A phenylalanine on one strand of the target sits among hydrophobic side chains from a 64-residue minibinder. The target is a cupin 2 barrel domain-containing protein from Fimbriimonas ginsengisoli. All structures and binding effects here are computed, not measured.

Target: MTLLVWRPSEGIAEHVNEEMDVLVVGFAGEGLISIDDENHSVNAGQAILIPKGSKRSILALDGGFSHLNVHQRRKRLMPGLGTDSWKNRVLP

Starting binder: SEALSVKQAVEFVSDVIREMLRETGETGILELDDKEFVIDSEESLRRAIEDLAKILRRAGFKDN

That phenylalanine is the target's Phe27. Mutations are always in the binder, and each mutant is compared with the reference, the best design so far. Mutations carry forward only when a mutant becomes the reference.

The binder's loop residue Phe61 rests against target Phe27 and Ala28. What does F61K do?

Result: Predicted affinity is far lower, and the mutant cannot be placed reliably on the target. A flexible, charged lysine is probably a poor substitute for an aromatic ring on this nonpolar patch.

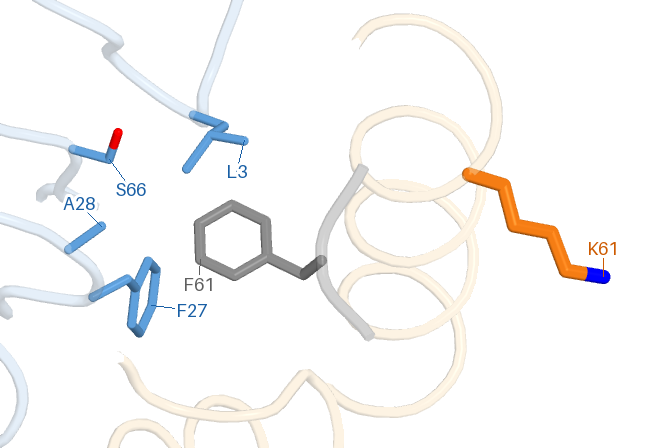
F61K is overlaid on the reference pose, with the old side chain gray, the new one orange, and target Leu3, Phe27, Ala28 and Ser66 blue. Here and below, any dashes link polar atoms that lie close in one sampled model; the discussion ignores those that don't recur across predictions.

Binder Ala3, in a loop, touches target Ala28, while Glu19 on the binder's first helix meets target Trp86. How does A3P/E19A fare?

Result: The calculation favors it, and it becomes the reference. Both new residues keep the old partners, and binder Glu23 gains contact with target Gly82. Proline may stiffen the loop, while alanine suits a helix and removes a charge beside the tryptophan. This mutant alone cannot divide the credit.

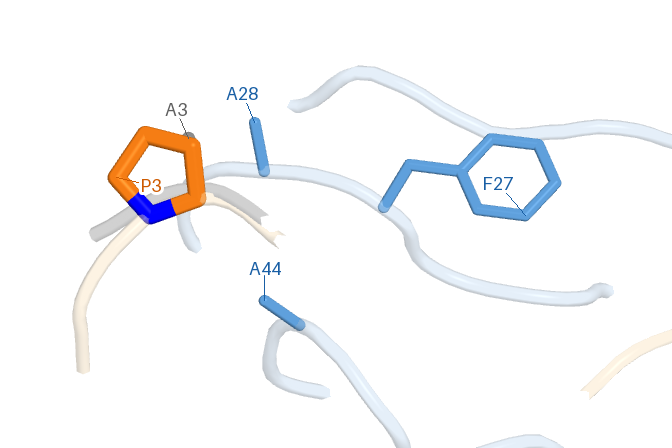
A3P is shown beside target Phe27, Ala28 and Ala44.

The binder's loop residue Leu4 touches target Phe27, Ala44 and Gly45, with a backbone hydrogen bond to Phe27. Its first-helix Glu23 touches target Gly82 and Trp86, with a backbone bond to Gly82. What follows from L4Y/E23L?

Result: This is expected to be a much weaker binder. Tyr4 keeps only the packing against target Phe27, Leu23 has no stable partner, and binder Leu56 leaves Phe27. Tyrosine may fit the leucine's space badly, but either mutation could be responsible.

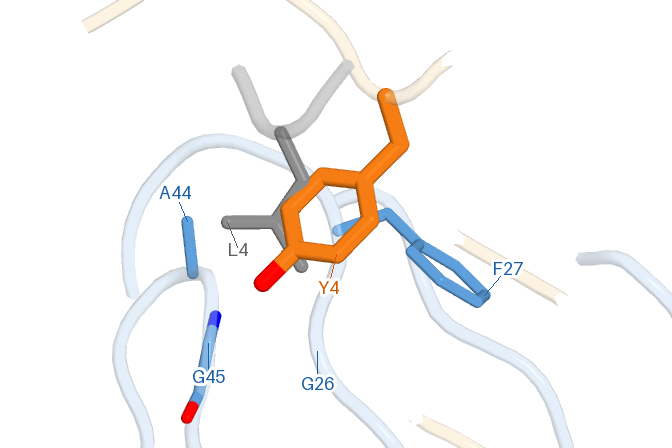
L4Y appears with target Gly26, Phe27, Ala44 and Gly45.

Val16, on the binder's first helix, lies against target Leu23. Does V16E help or hurt?

Result: It is expected to hurt badly. The glutamate touches target Ala47 instead. Binder Val13 gains target Val25 and Leu68, but farther along the helix Ala19 and Met20 lose target Trp86, and Glu23 loses target Gly82. The cost of burying a carboxylate probably unsettles this helix face.

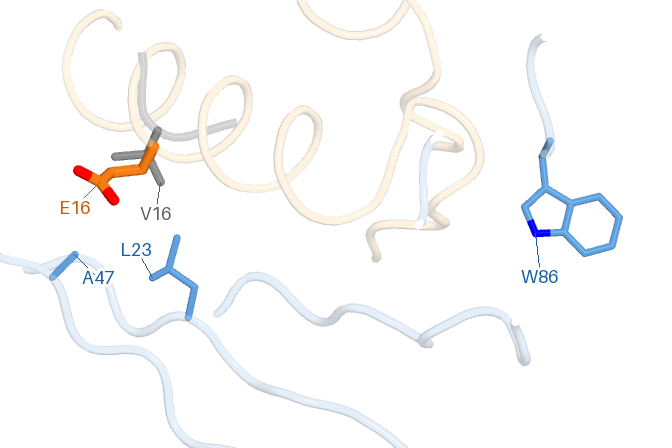
V16E is drawn with target Leu23, Ala47 and Trp86.

Glu31, on the binder's first strand, pairs its backbone with target His71 and forms a salt bridge with target Arg73. Ala59, on its second helix, grazes target Leu3. What about E31S/A59L?

Result: The pair is strongly disfavored by the calculation. Ser31 bonds to the backbone of target Met1 instead, and Leu59 settles against target Leu3. Binder Glu23 and Ile55 lose their packing with target Gly82 and Met1, respectively. Loss of the pairing and salt bridge is a plausible cause, though the larger leucine may contribute.

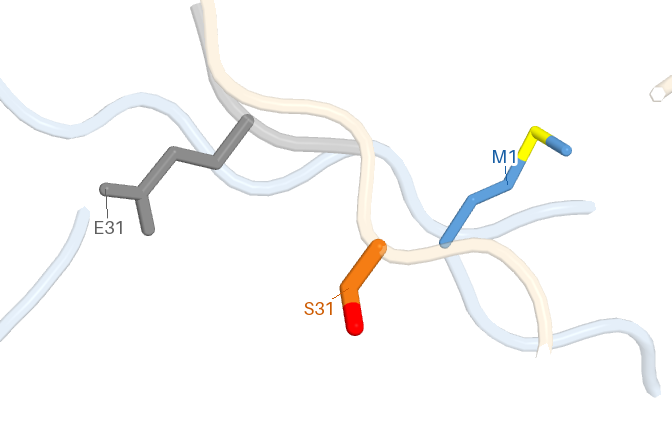
E31S is shown near target Met1, with the old binder overlaid on the new pose.

On the binder's first helix, Phe12 nestles among target Val25, Gly45, Gln46, Ala47 and Pro92, and Ala19 touches target Trp86. How does F12T/A19V compare?

Result: Predicted affinity falls steeply. Thr12 reaches only target Gly45 and Val19 makes no lasting contact, although binder Val13 and Val16 pick up target Val25 and Ala47, respectively. Threonine likely underfills the pocket, and both new residues are beta-branched, which helices tend to disfavor.

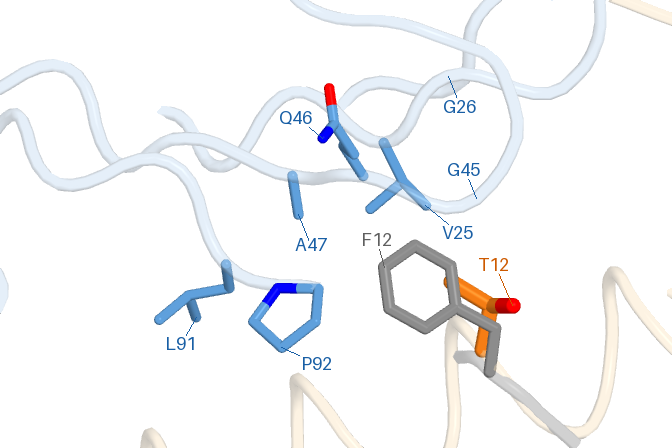
F12T is shown with target residues including Val25, Gly45 and Pro92.

The binder's loop residue Glu2 only brushes target Ala44, while its Phe12 occupies the pocket just described. What is the effect of E2V/F12S?

Result: A far weaker binder is expected, and no dependable bound arrangement emerges. Replacing the ring with a small polar serine is the likelier cause, though the mutations are not separated.

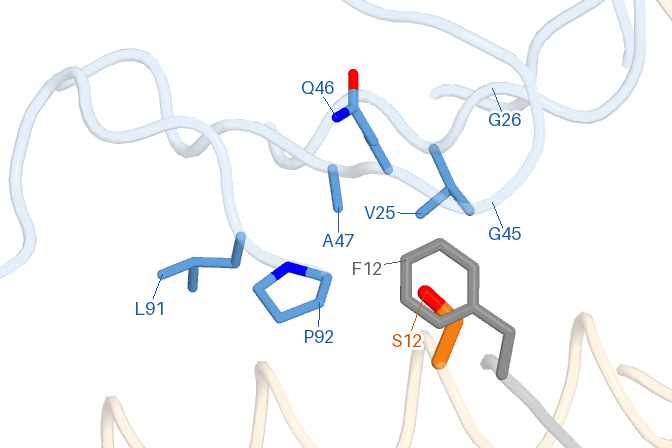
F12S appears with target residues including Val25, Ala47 and Pro92.

Binder Ala19 sits against target Trp86. What happens when A19E restores the original glutamate, with the binder's Pro3 retained?

Result: Predicted affinity is much lower. The glutamate still touches Trp86, and binder Thr24 gains target Met78, so the contacts do not explain the drop. The comparison does isolate a benefit of alanine in this background, perhaps from helix stability or from keeping charge off the indole ring.

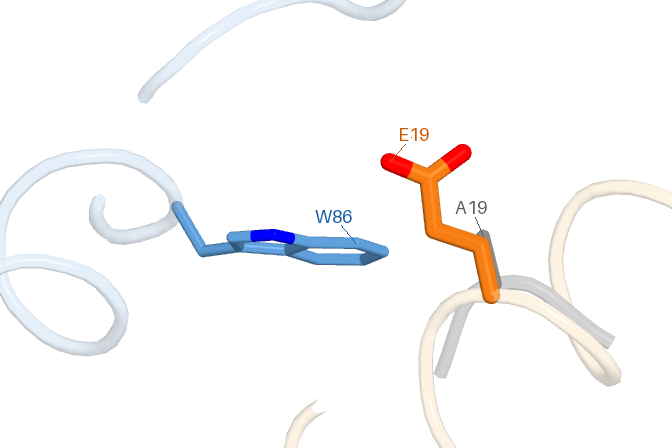
A19E is drawn beside target Trp86.

Binder Phe12 spans the pocket from target Val25 to Pro92. How does F12M, which keeps a large hydrophobic side chain, perform?

Result: The calculation strongly disfavors it. Methionine retains target Val25, Gly45, Gln46 and Ala47 but misses Pro92. Binder Thr24 gains a hydrogen bond to target Gln72, while binder Met20, Leu52 and Ile55 lose target Trp86, Phe27 and Met1, respectively. The pocket seems to need a ring's flat, rigid shape as well as hydrophobicity.

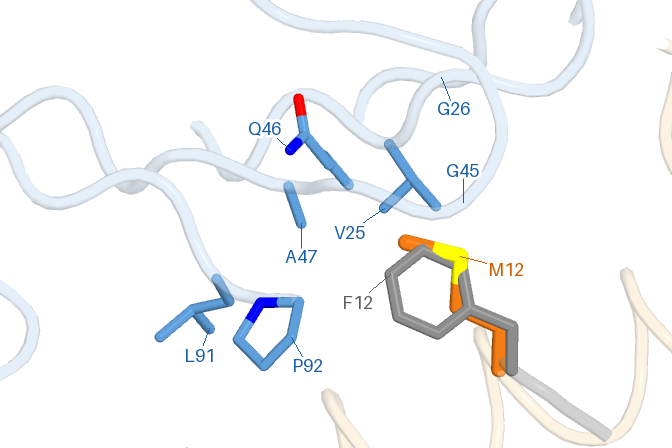
F12M is shown with target residues including Val25, Gln46 and Pro92.

The ring of binder Phe12 lies against target Ala47 and Pro92, among others. What does adding a hydroxyl through F12Y do?

Result: It is expected to hurt, though less than methionine. Tyrosine keeps the ring's contacts and hydrogen-bonds to the backbone of target Ala47, Leu91 and Pro92. Binder Val13 gains target Leu68 and binder Thr24 gains target Gln72, while binder Ile55 loses target Met1. The new bonds may not repay the cost of stripping water from the hydroxyl.

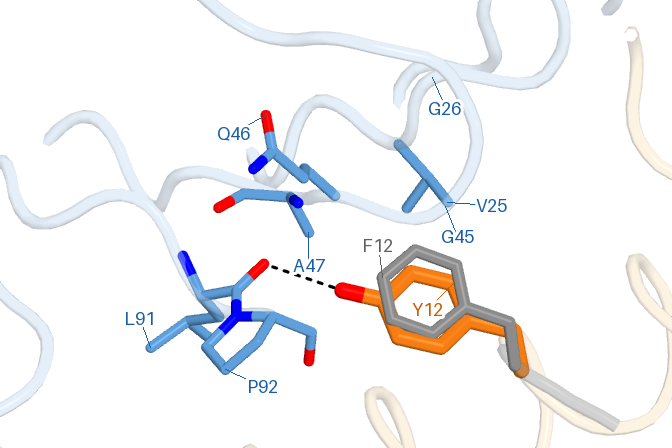
F12Y appears with target residues including Ala47, Leu91 and Pro92.

Binder Glu31 holds target His71 by its backbone and target Arg73 by its charge. What does the reversal E31K bring?

Result: Much weaker binding is predicted. Lysine still touches His71, but its backbone now bonds to target Thr2, and the salt bridge is gone. Binder Ile17 gains target Val70. Serine also lost the bridge and changed backbone partner, suggesting that the acid helps hold this strand in place.

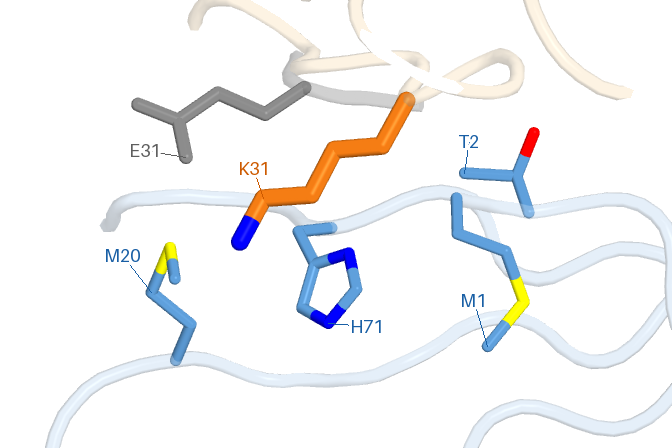
E31K is shown with target Met1, Thr2, Met20 and His71, the old binder overlaid on the new pose.

Glu26, in a binder loop, has no consistent contact with the target. Does E26V matter?

Result: Predicted affinity is lower, even though valine now touches target Gln72. That contact does not account for the loss. A polar residue may simply suit this loop better.

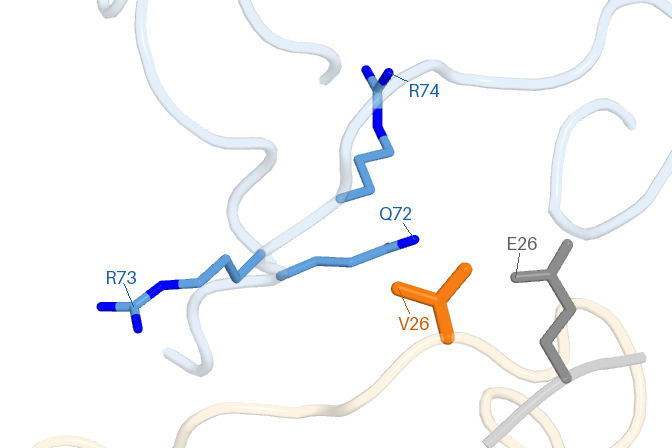
E26V is shown with target Gln72, Arg73 and Arg74, the old binder overlaid on the new pose.

Binder Leu4 lies against target Phe27, Ala44 and Gly45, and Leu32 on the binder's first strand touches target Met1. How does L4I/L32W do?

Result: The calculation disfavors it by a wide margin. Ile4 preserves the leucine's contacts and backbone bond, Trp32 adds target Val70, and binder Asp33 gains target Thr2. The contacts offer no explanation, although strain from either new shape is possible.

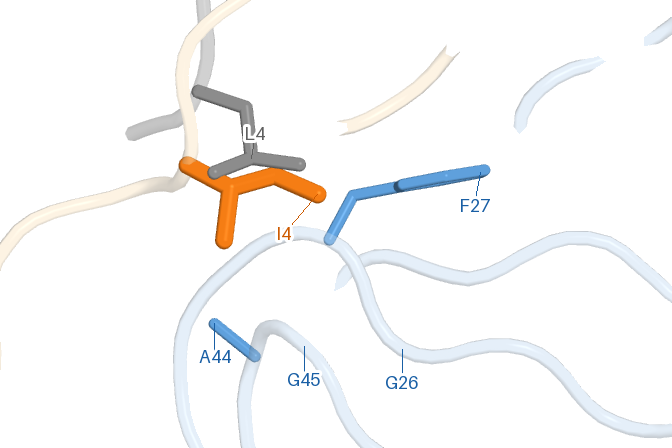
L4I is drawn with target Gly26, Phe27, Ala44 and Gly45.

Ile55, on the binder's second helix, meets target Met1 and Leu3. What comes of shortening it with I55V?

Result: A stronger binder is expected, and this mutant becomes the reference. Valine keeps both partners. Binder Leu32 gains target Leu68, and binder Asp33 now touches target Met1 and hydrogen-bonds to its backbone. The smaller side chain may let the target's N-terminus settle more closely against the binder.

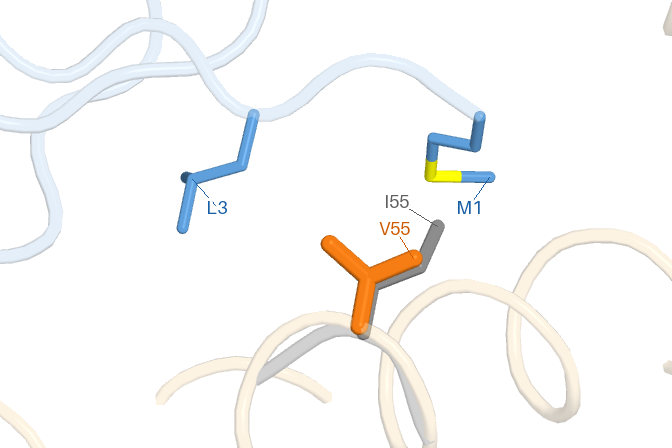
I55V appears beside target Met1 and Leu3.

Binder Ala19 touches target Trp86, and Gly28 on the binder's first strand skims target Arg73, Arg74, Lys75 and Leu81. What does A19Q/G28P do?

Result: Predicted affinity drops sharply, and the binder shifts. Gln19 keeps target Trp86, while Pro28 lies loosely near target Val70, His71 and Gln72. Binder Glu23 gains a hydrogen bond to Trp86 and binder Glu26 reaches target Gln72 and Arg74, but binder Thr27 and Ile29 lose their backbone bonds to target Lys75 and Arg73. Proline's constrained backbone probably disrupts the pairing, though glutamine may share the blame.

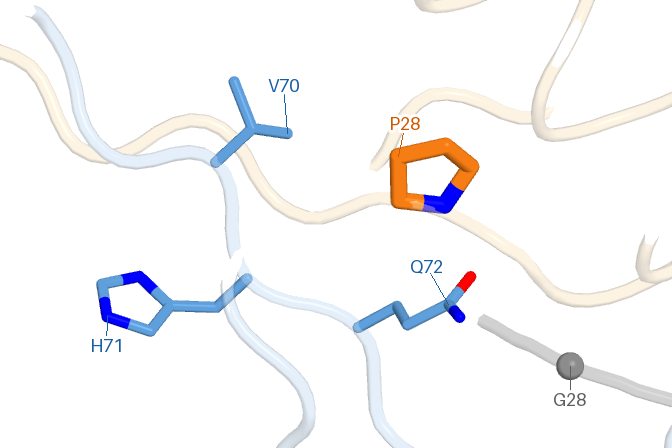
G28P is shown with target Val70, His71 and Gln72, the old binder overlaid on the new pose.

Ala48, on the binder's second helix, makes only glancing contact with target Met1. How does A48K fare?

Result: It is expected to hurt greatly. Lysine finds no stable partner, the backbone bonds from binder Thr27 and Ile29 disappear, and binder Leu32 leaves target Leu68. The effect seems indirect, perhaps because a long, charged side chain disturbs the binder's own packing.

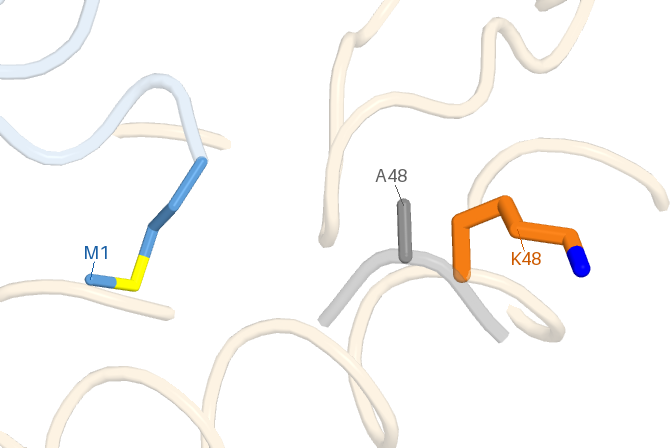
A48K is drawn near target Met1.

Binder Leu32 now contacts target Met1, Leu68 and Val70. What is the effect of L32E?

Result: The mutant is heavily disfavored by the calculation. Glutamate merely grazes target Thr2, binder Thr27 and Ile29 lose their backbone bonds, and binder Glu23 no longer packs against target Gly82. A charge likely cannot settle on this nonpolar patch, so the adjoining strand loosens.

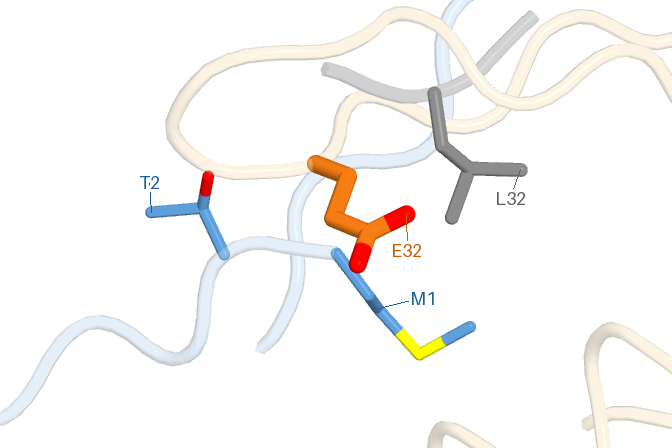
L32E is shown with target Met1 and Thr2, the old binder overlaid on the new pose.

Binder Leu4 touches target Phe27, Ala44 and Gly45, while Met20 on the binder's first helix touches target Leu23, Gln72, Thr83 and Trp86. What follows from L4Y/M20W?

Result: Predicted affinity is far lower. Tyr4 keeps its backbone bond to target Phe27 but stops packing against it. Trp20 trades target Thr83 for Leu49 and Val70 and hydrogen-bonds to Gln72. Binder Val16 gains target Trp86, while binder Asp33 loses its bonds to the backbone of target Met1 and Thr2. Added bulk at either position may keep the binder from seating properly.

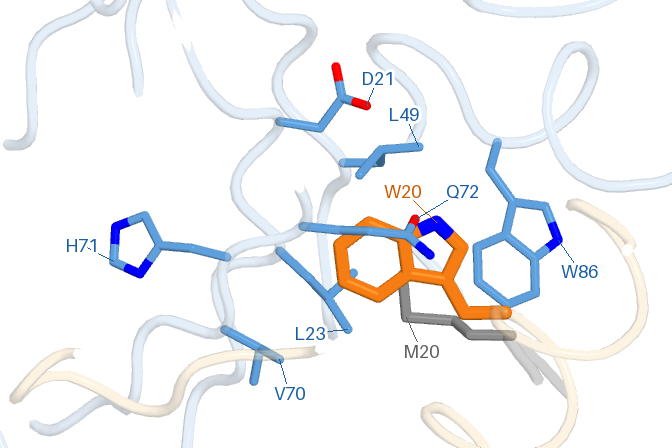
M20W appears with target residues including Leu23, Leu49, Val70, Gln72 and Trp86.

The best design overall is A3P/E19A/I55V. It has a confidently modelled interface and is expected to be a much stronger binder than the starting design.

Final binder: SEPLSVKQAVEFVSDVIRAMLRETGETGILELDDKEFVIDSEESLRRAIEDLAKVLRRAGFKDN

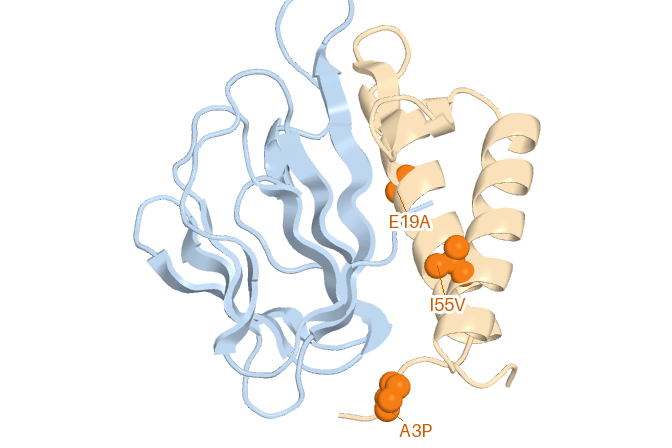
The final complex shows the target in pale blue and the binder in pale orange, with the A3P/E19A/I55V side chains as orange spheres.

The predictions favor a binder that covers this target's nonpolar strands with closely fitted hydrophobic side chains. Binder Leu4 and Phe61 flank target Phe27, Val16 and Met20 of the binder cover target Leu23, and binder Leu32 joins target Met1, Leu68 and Val70. At binder position 12, phenylalanine is preferred even over methionine and tyrosine. Smaller residues do better elsewhere: alanine at 19 against target Trp86, alanine at 48, and valine at 55 beside the target's N-terminus.

They also favor backbone pairing of binder Thr27, Ile29 and Glu31 with target Lys75, Arg73 and His71, supported by an acid at 31 for Arg73. They argue against charges on the hydrophobic face or at 19 and 48, and, less certainly, against proline in the paired strand and bulkier rings at 4, 20 and 32. Extra contacts alone do not reliably raise predicted affinity.